The target is a bacterial HPt domain-containing protein, and the starting design is a 69-residue minibinder.

Target sequence: MSNLAACDYSEAMQRVGGDFALLSQVLVIFLDEMPKMKVAIRKNAEEGNSRLLWNESHKMKGAAGHFGGAELVHILEQIEACAKKDDFPAVIGLLTSLTQAVERFKACVSQWQNTPGNTVIV

Starting design: SEEAIRELVEEILADLKAKFSSGQVDFAELVRPVFEKLAERVPGPRARRRLARQIRFIFRFLRDVFRRR

Here is the predicted structure of the unmutated complex.
């Protein structure tokens, strides 16, 4: 079992220069796009489109990294590696883990609105 | 004012999000209008440098969410 962080507030705030309003706005964008990325990952694994599968996994990984989402990054690295090997059944097998990591990420970032001095995110 | 600067950041984010999501990925065409707005609306060089860093972050974030590699 990895002890990878679901999110990291301090790291995310450093990346936005301490601007919580900006962090909140880009977080909303990522949360809105995540379901589309998950659907695309499943679809491309089912269809055997390794290039598109890798691209979608890479996009989601890069986005999660901006919020310190080390757990998401780790699972998406595994999916990228499977895509390079055309191991689509392995990707399908990782989708439950990806879904669980997404839920932990959402729970983690939802705590950021309770940080002293912050305004409520939408 | 800080409110005016906040509104500018929101405008920039919305403009860039729309362009990245539509598939427009020419960096010079995406960035030029943003820096023109920065020069017009933010007079201090310190404030401009801070906003330039935030704009660079926005660009990298949107690239990661929307651009193919």
């Amino acid at each position: 079992m990895s002890n990878l962080a679901a999110c990291d507030y301090s790291e995310a705030m450093q990346r936005v220069g301490g601007d919580f309003a900006l962090l909140s706005q880009v977080l909303v964008i990522f949360l809105d796009e995540m379901p589309k990325m998950k659907v695309a990952i499943r679809k491309n694994a089912e269809e055997g489109n390794s290039r598109l599968l890798w691209n979608e996994s890479h996009k989601m990984k890069g986005a999660a990294g901006h919020f310190g989402g080390a757990e998401l990054v780790h699972i998406l690295e595994q999916i990228e590696a499977c895509a390079k090997k055309d191991d689509f059944p392995a990707v399908i097998g990782l989708l439950t883990s990806l879904t669980q990591a997404v839920e932990r990420f959402k729970a983690c970032v939802s705590q950021w609105q309770n940080t002293p001095g912050n305004t409520v995110i939408v | 004012s800080e409110e005016a600067i906040r509104e500018l950041v929101e405008e920039i984010l919305a403009d860039l999000k729309a362009k990245f999501s539509s598939g427009q990925v020419d960096f010079a065409e995406l960035v030029r209008p943003v820096f023109e707005k920065l020069a017009e609306r933010v007079p201090g060089p310190r404030a401009r440098r801070r906003l330039a860093r935030q704009i660079r972050f926005i660009f990298r974030f949107l690239r990661d969410v929307f651009r193919r590699r």

All structures and binding effects here are predicted, and none is an experimental finding.

The binder rests on the target through two helices. Helix 1 lays R6, V9, E10, L13 and K17 along the target's helix from A21 to I29. On helix 3, F57 packs against target R15, V16, V26 and H66, and F61 against target V26, I29, F30, H66 and F67. Binder Q54 and D64 hydrogen-bond to target D19 and H66 respectively, while binder V65 and F66 flank target E33. This design is the first baseline.

## Design 1: R6M+V65F

Owing to R6M+V65F, the complex is predicted to weaken sharply. No reliable pose emerges. R6 originally touches target A21, and V65 fits against target E33 and M37. A phenyl ring may be too bulky there, though the substitutions cannot be separated.

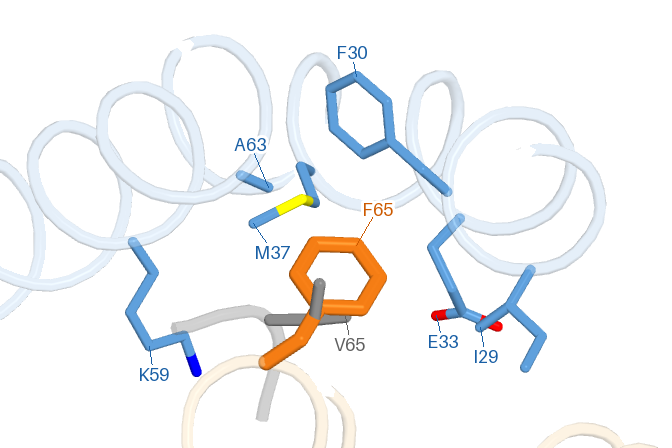
V65F near target E33 and M37, with the old side chain gray, the new one orange and target residues blue. These views use one predicted model apiece and draw its polar contacts as dashes; the description keeps to bonds found in a majority of the models.

## Design 2: R6P+L13F+R67F

Carrying R6P+L13F+R67F, the binder has poorer predicted binding than the baseline. F13 adds target L22 and I29 to leucine's contacts, but P6 loses target A21 and Q54 slips off target L22. F67, like the arginine, only grazes target K59. Proline lacks a backbone NH and may unsettle helix 1.

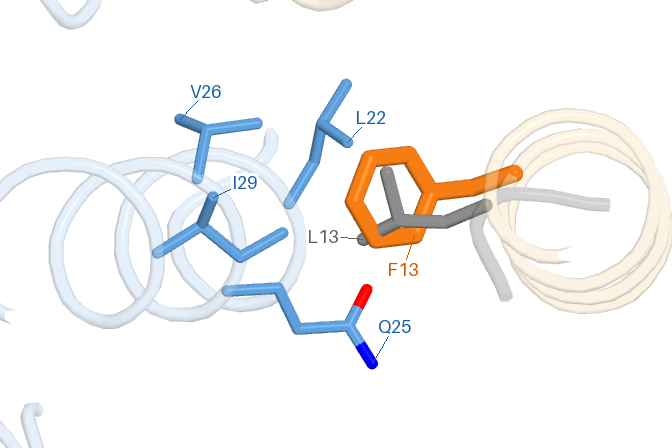
L13F beside target L22, Q25, V26 and I29.

## Design 3: F57A+D64T

Modelling F57A+D64T suggests much poorer binding, with no dependable placement on the target. Alanine removes the ring spanning target R15, V16, V26 and H66, and threonine replaces the carboxylate that hydrogen-bonds to that histidine. Either loss could be responsible.

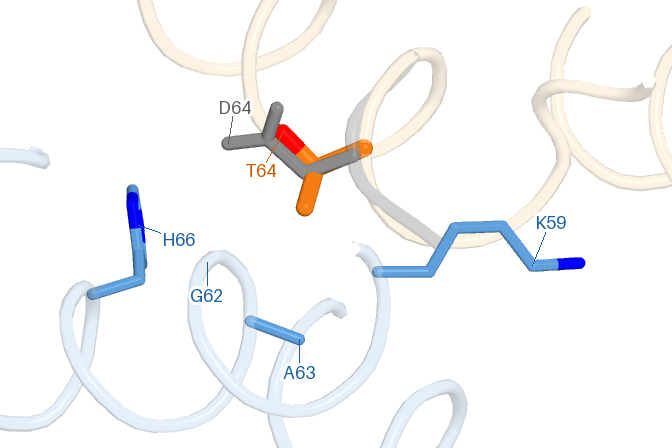
D64T near target G62, A63 and H66.

## Design 4: V9I+F61L+D64N

Next to the baseline, the V9I+F61L+D64N variant is predicted to bind worse. N64 keeps the hydrogen bond to target H66, but I9 only brushes target L22. L61 gains target A63 while losing I29 and F30, which binder L62 and V65 pick up. Leucine probably fills this hydrophobic site less well than phenylalanine.

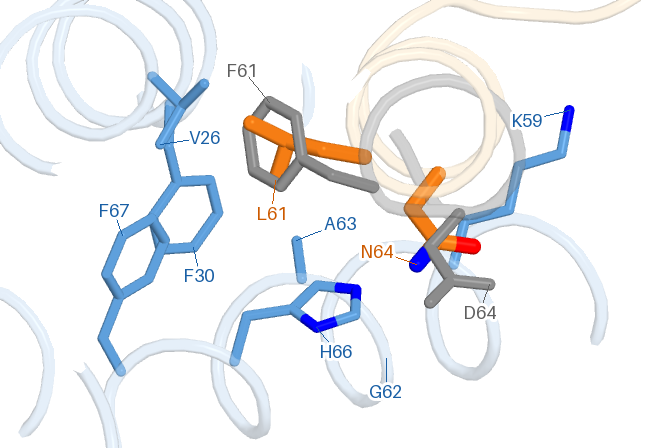
F61L and D64N among target V26, F30, G62, A63, H66 and F67.

## Design 5: R67L+R68D+R69H

In this binder, R67L+R68D+R69H boosts predicted binding. The three arginines hardly engage the target, and L67 remains peripheral. D68, however, forms a salt bridge with target K59 and a hydrogen bond to N55, despite the like charge of E56 nearby. H69 packs against target W54 and H58 and makes a backbone hydrogen bond with N55. The tail plausibly now acts as an extra anchor, and this design becomes the baseline.

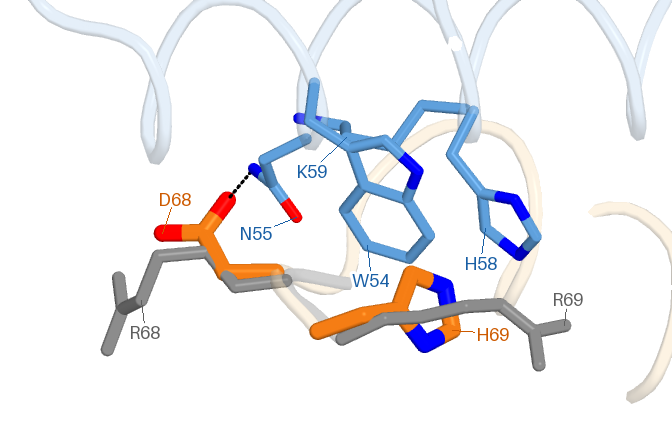
R68D and R69H beside target W54, N55, H58 and K59.

## Design 6: L13F+F61W+V65L

Against the target, the L13F+F61W+V65L form is predicted to perform far worse than the baseline. F13 adds target L22, W61 trades target I29 for A63, and L65 keeps valine's partners. Binder E10 loses its hydrogen bond to target Q25. Three larger side chains may crowd the interface, although the contacts alone do not explain so large a drop.

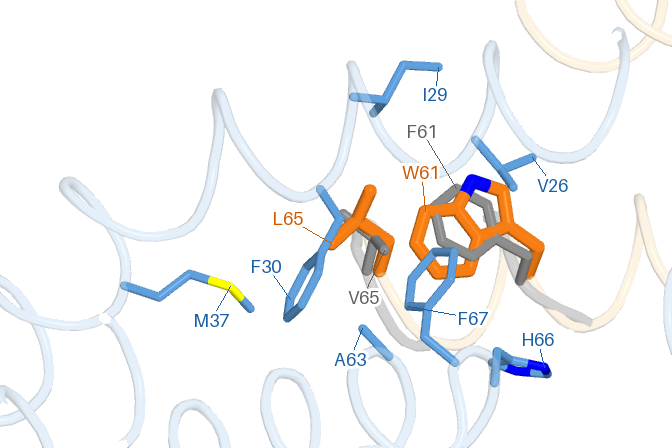
F61W and V65L among target V26, I29, F30, M37, H66 and F67.

## Design 7: V65I+F66L

Owing to V65I+F66L, the modelled complex weakens greatly. I65 extends to target I29, F30 and A63, but L66 abandons target I29 and E33 and merely skims K59. Extra packing at 65 apparently cannot replace the ring at 66, and may itself be unwelcome.

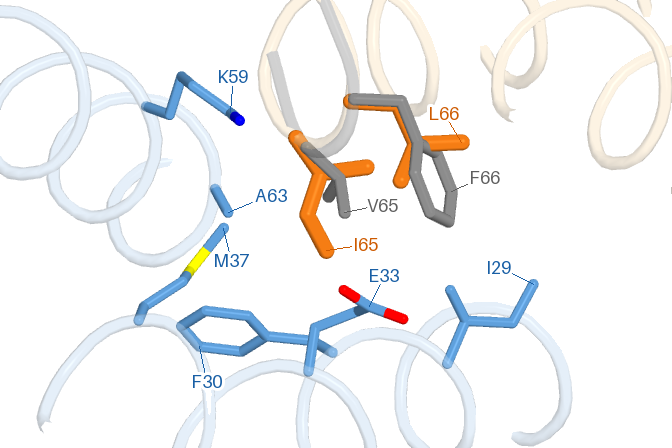
V65I and F66L near target I29, F30, E33, M37 and K59.

## Design 8: L13R+D68Y

Carrying L13R+D68Y, the binder falls far below the baseline in predicted binding. R13 leaves target Q25, V26 and I29, a largely nonpolar surface ill suited to a charge. Y68 loses the salt bridge to target K59 and the hydrogen bond to N55. Binder E10 and H69 also lose hydrogen bonds, so both ends of the interface seem to loosen.

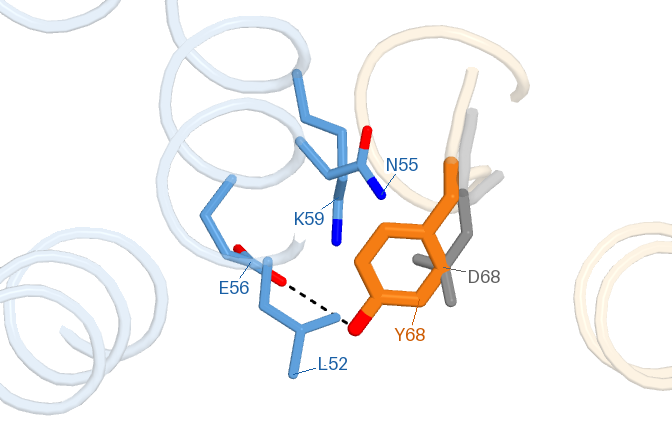
D68Y near target N55, E56 and K59.

## Design 9: K17H+F66Y

Modelling K17H+F66Y suggests better binding. H17 packs on target I29 as lysine does, though L13 loses that contact. Y66 retains the ring's packing on target I29 and E33 and adds a hydrogen bond to E33. Pairing a hydroxyl with that carboxylate is the likeliest benefit, but it is not tested alone. Both substitutions enter the baseline.

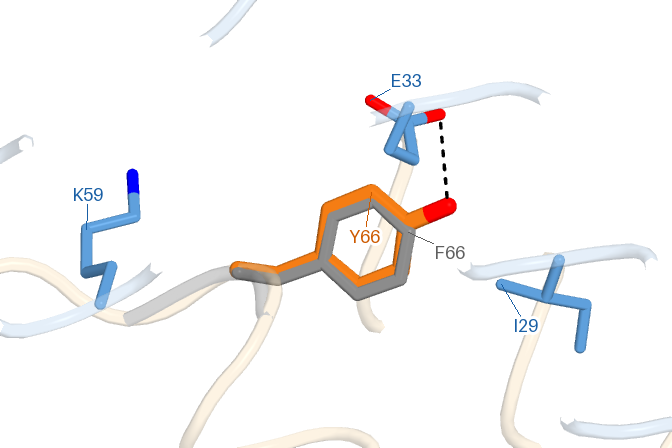
F66Y beside target I29, E33 and K59.

## Design 10: I58A+Y66W

Next to the baseline, the I58A+Y66W variant is expected to bind far worse. It finds no convincing pose. Alanine shortens a side chain that packs on target L22, while tryptophan is bulkier than tyrosine and lacks its hydroxyl for target E33. Both could contribute.

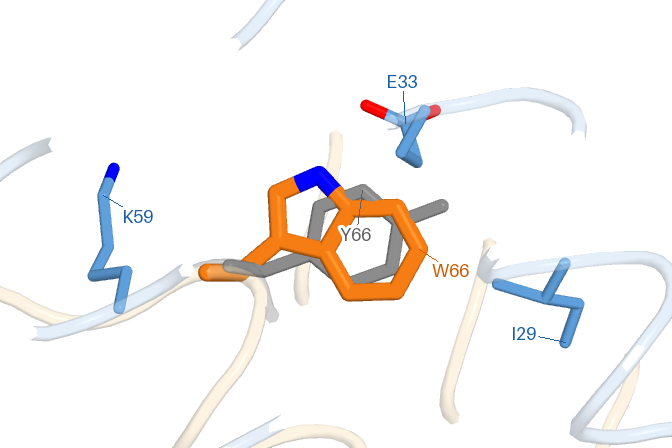
Y66W near target I29, E33 and K59.

## Design 11: Q54Y+F61W+D68S

In this binder, Q54Y+F61W+D68S severely reduces predicted binding, leaving the pose unresolved. The substitutions replace the amide bonded to target D19, enlarge the central ring and remove the charge paired with target K59. Their individual costs are unknown.

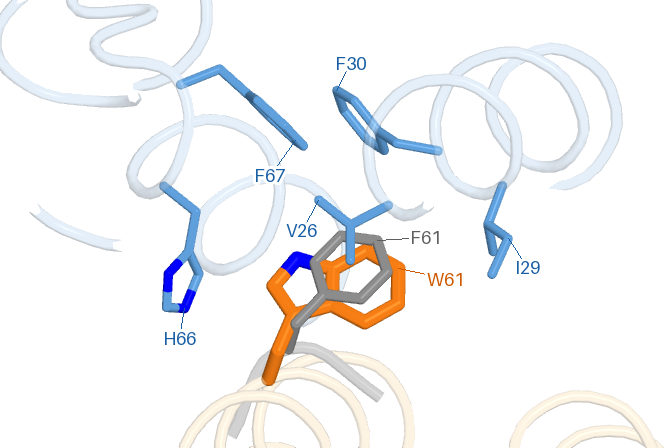
F61W among target V26, I29, F30, H66 and F67.

## Design 12: V9I+E10Q+L13V

Against the target, the V9I+E10Q+L13V form is predicted to perform about on a par with the baseline. I9 still packs on target L22, Q10 makes a backbone hydrogen bond with target Q25, and V13 keeps Q25 but loses V26. Binder Q54 gains a hydrogen bond to the backbone of target V16. Helix 1 seems to tolerate conservative changes. The baseline stays.

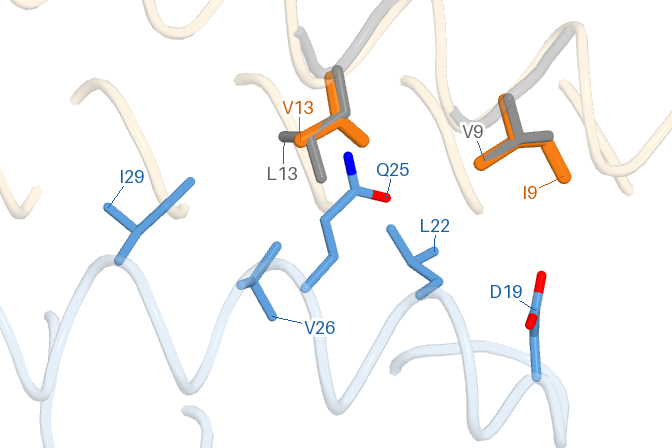
L13V and V9I near target L22, Q25 and V26.

## Design 13: R6N+Y66H

Owing to R6N+Y66H, the predicted complex becomes much weaker. N6 gives up an already faint contact with target A21. The binder's new histidine loses tyrosine's packing on target I29 and its hydrogen bond to E33, only grazing E33 and K59. The shorter ring probably lacks the necessary reach.

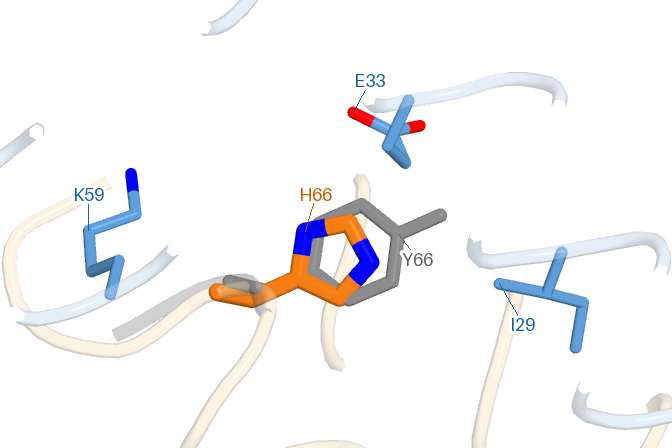
Y66H near target I29, E33 and K59.

## Design 14: L13A+F61V

Carrying L13A+F61V, the binder is heavily impaired in modelled binding. A13 loses target V26 and scarcely reaches Q25, while V61 loses target I29 and F30. Binder E10 also ends up near the like-charged target D19, to which Q54 no longer hydrogen-bonds. Shrinking both side chains likely leaves the hydrophobic center underfilled.

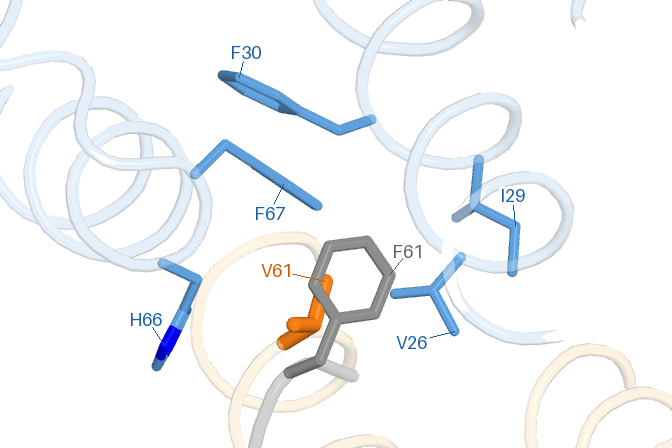
F61V among target V26, I29, F30, H66 and F67.

## Design 15: V65T+H69Y

Modelling V65T+H69Y suggests essentially unchanged binding. T65, similar in shape to valine, keeps target E33 but loses M37. Y69 preserves the contacts with target W54 and N55 and also packs on H58 and K59. Both may be neutral, or they may offset each other. Neither is kept.

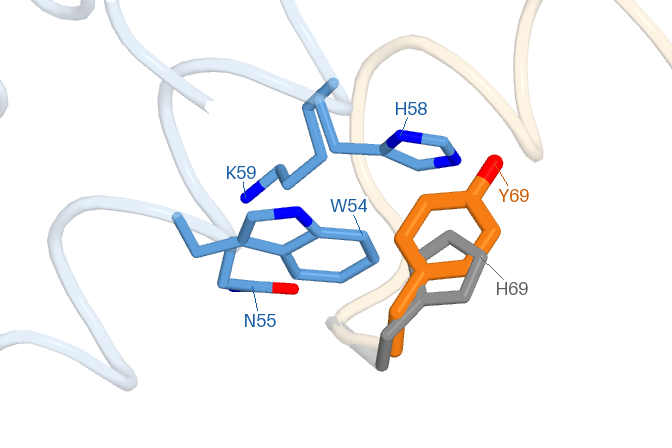
H69Y beside target W54, N55, H58 and K59.

## Design 16: R6L+Y66G

Next to the baseline, the R6L+Y66G variant is predicted to bind much worse. No trustworthy pose remains. R6 has little target contact to lose, whereas glycine removes the entire side chain facing target I29 and E33 and may destabilize helix 3. That makes Y66G the likelier cause.

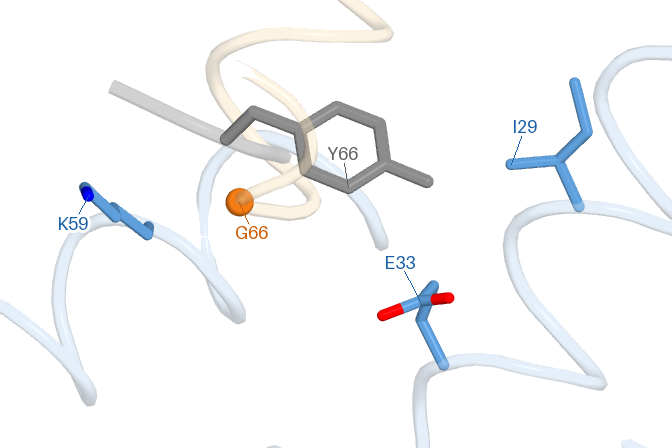
Y66G near target I29, E33 and K59.

## Design 17: E3A+R53L

In this binder, E3A+R53L improves predicted binding. Position 3 has no lasting target contact before or after. R53 only brushes target Q14 and G17, whereas L53 packs on target V16. Binder R50 and Q54 gain hydrogen bonds to the backbone of target G17 and V16, respectively. Leucine may let helix 3 settle against this edge, though E3A could help indirectly. Both are kept.

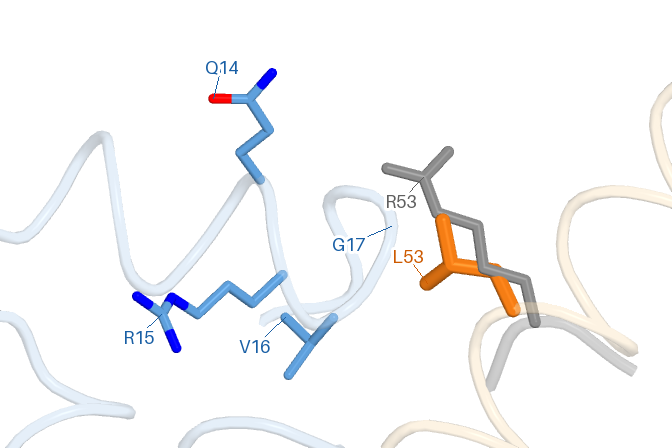
R53L beside target Q14, R15, V16 and G17.

## The resulting binder

Design 17 is the best overall, with a confidently modelled interface and far better predicted binding than the start. It carries E3A+K17H+R53L+F66Y+R67L+R68D+R69H.

Final sequence: SEAAIRELVEEILADLHAKFSSGQVDFAELVRPVFEKLAERVPGPRARRRLALQIRFIFRFLRDVYLDH

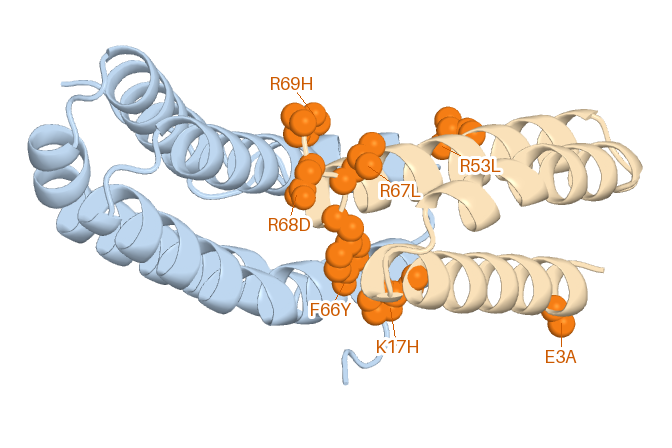
The final complex, with the target pale blue, the binder pale orange and side chains differing from the start as orange spheres.

## What this target wants

The predictions favor a closely fitted hydrophobic center: binder F57 and F61 against target V16, V26, I29, F30, H66 and F67, supported by aliphatic residues at binder 9, 13 and 58. Position 65 appears to suit a small branched side chain, and 66 a tyrosine that covers target I29 and hydrogen-bonds to E33.

Around this center, they favor binder L53 on target V16, Q54 bonded to target D19, and D64 bonded to target H66. The tail does best with aspartate at 68 for target K59 and N55, and histidine or tyrosine at 69 against target W54 and H58.

The models argue against resizing F61, enlarging V65, placing arginine, alanine or phenylalanine at 13, replacing D68, or using anything tested but tyrosine or phenylalanine at 66. Every substitution comes with others, so these preferences are inferences from combinations.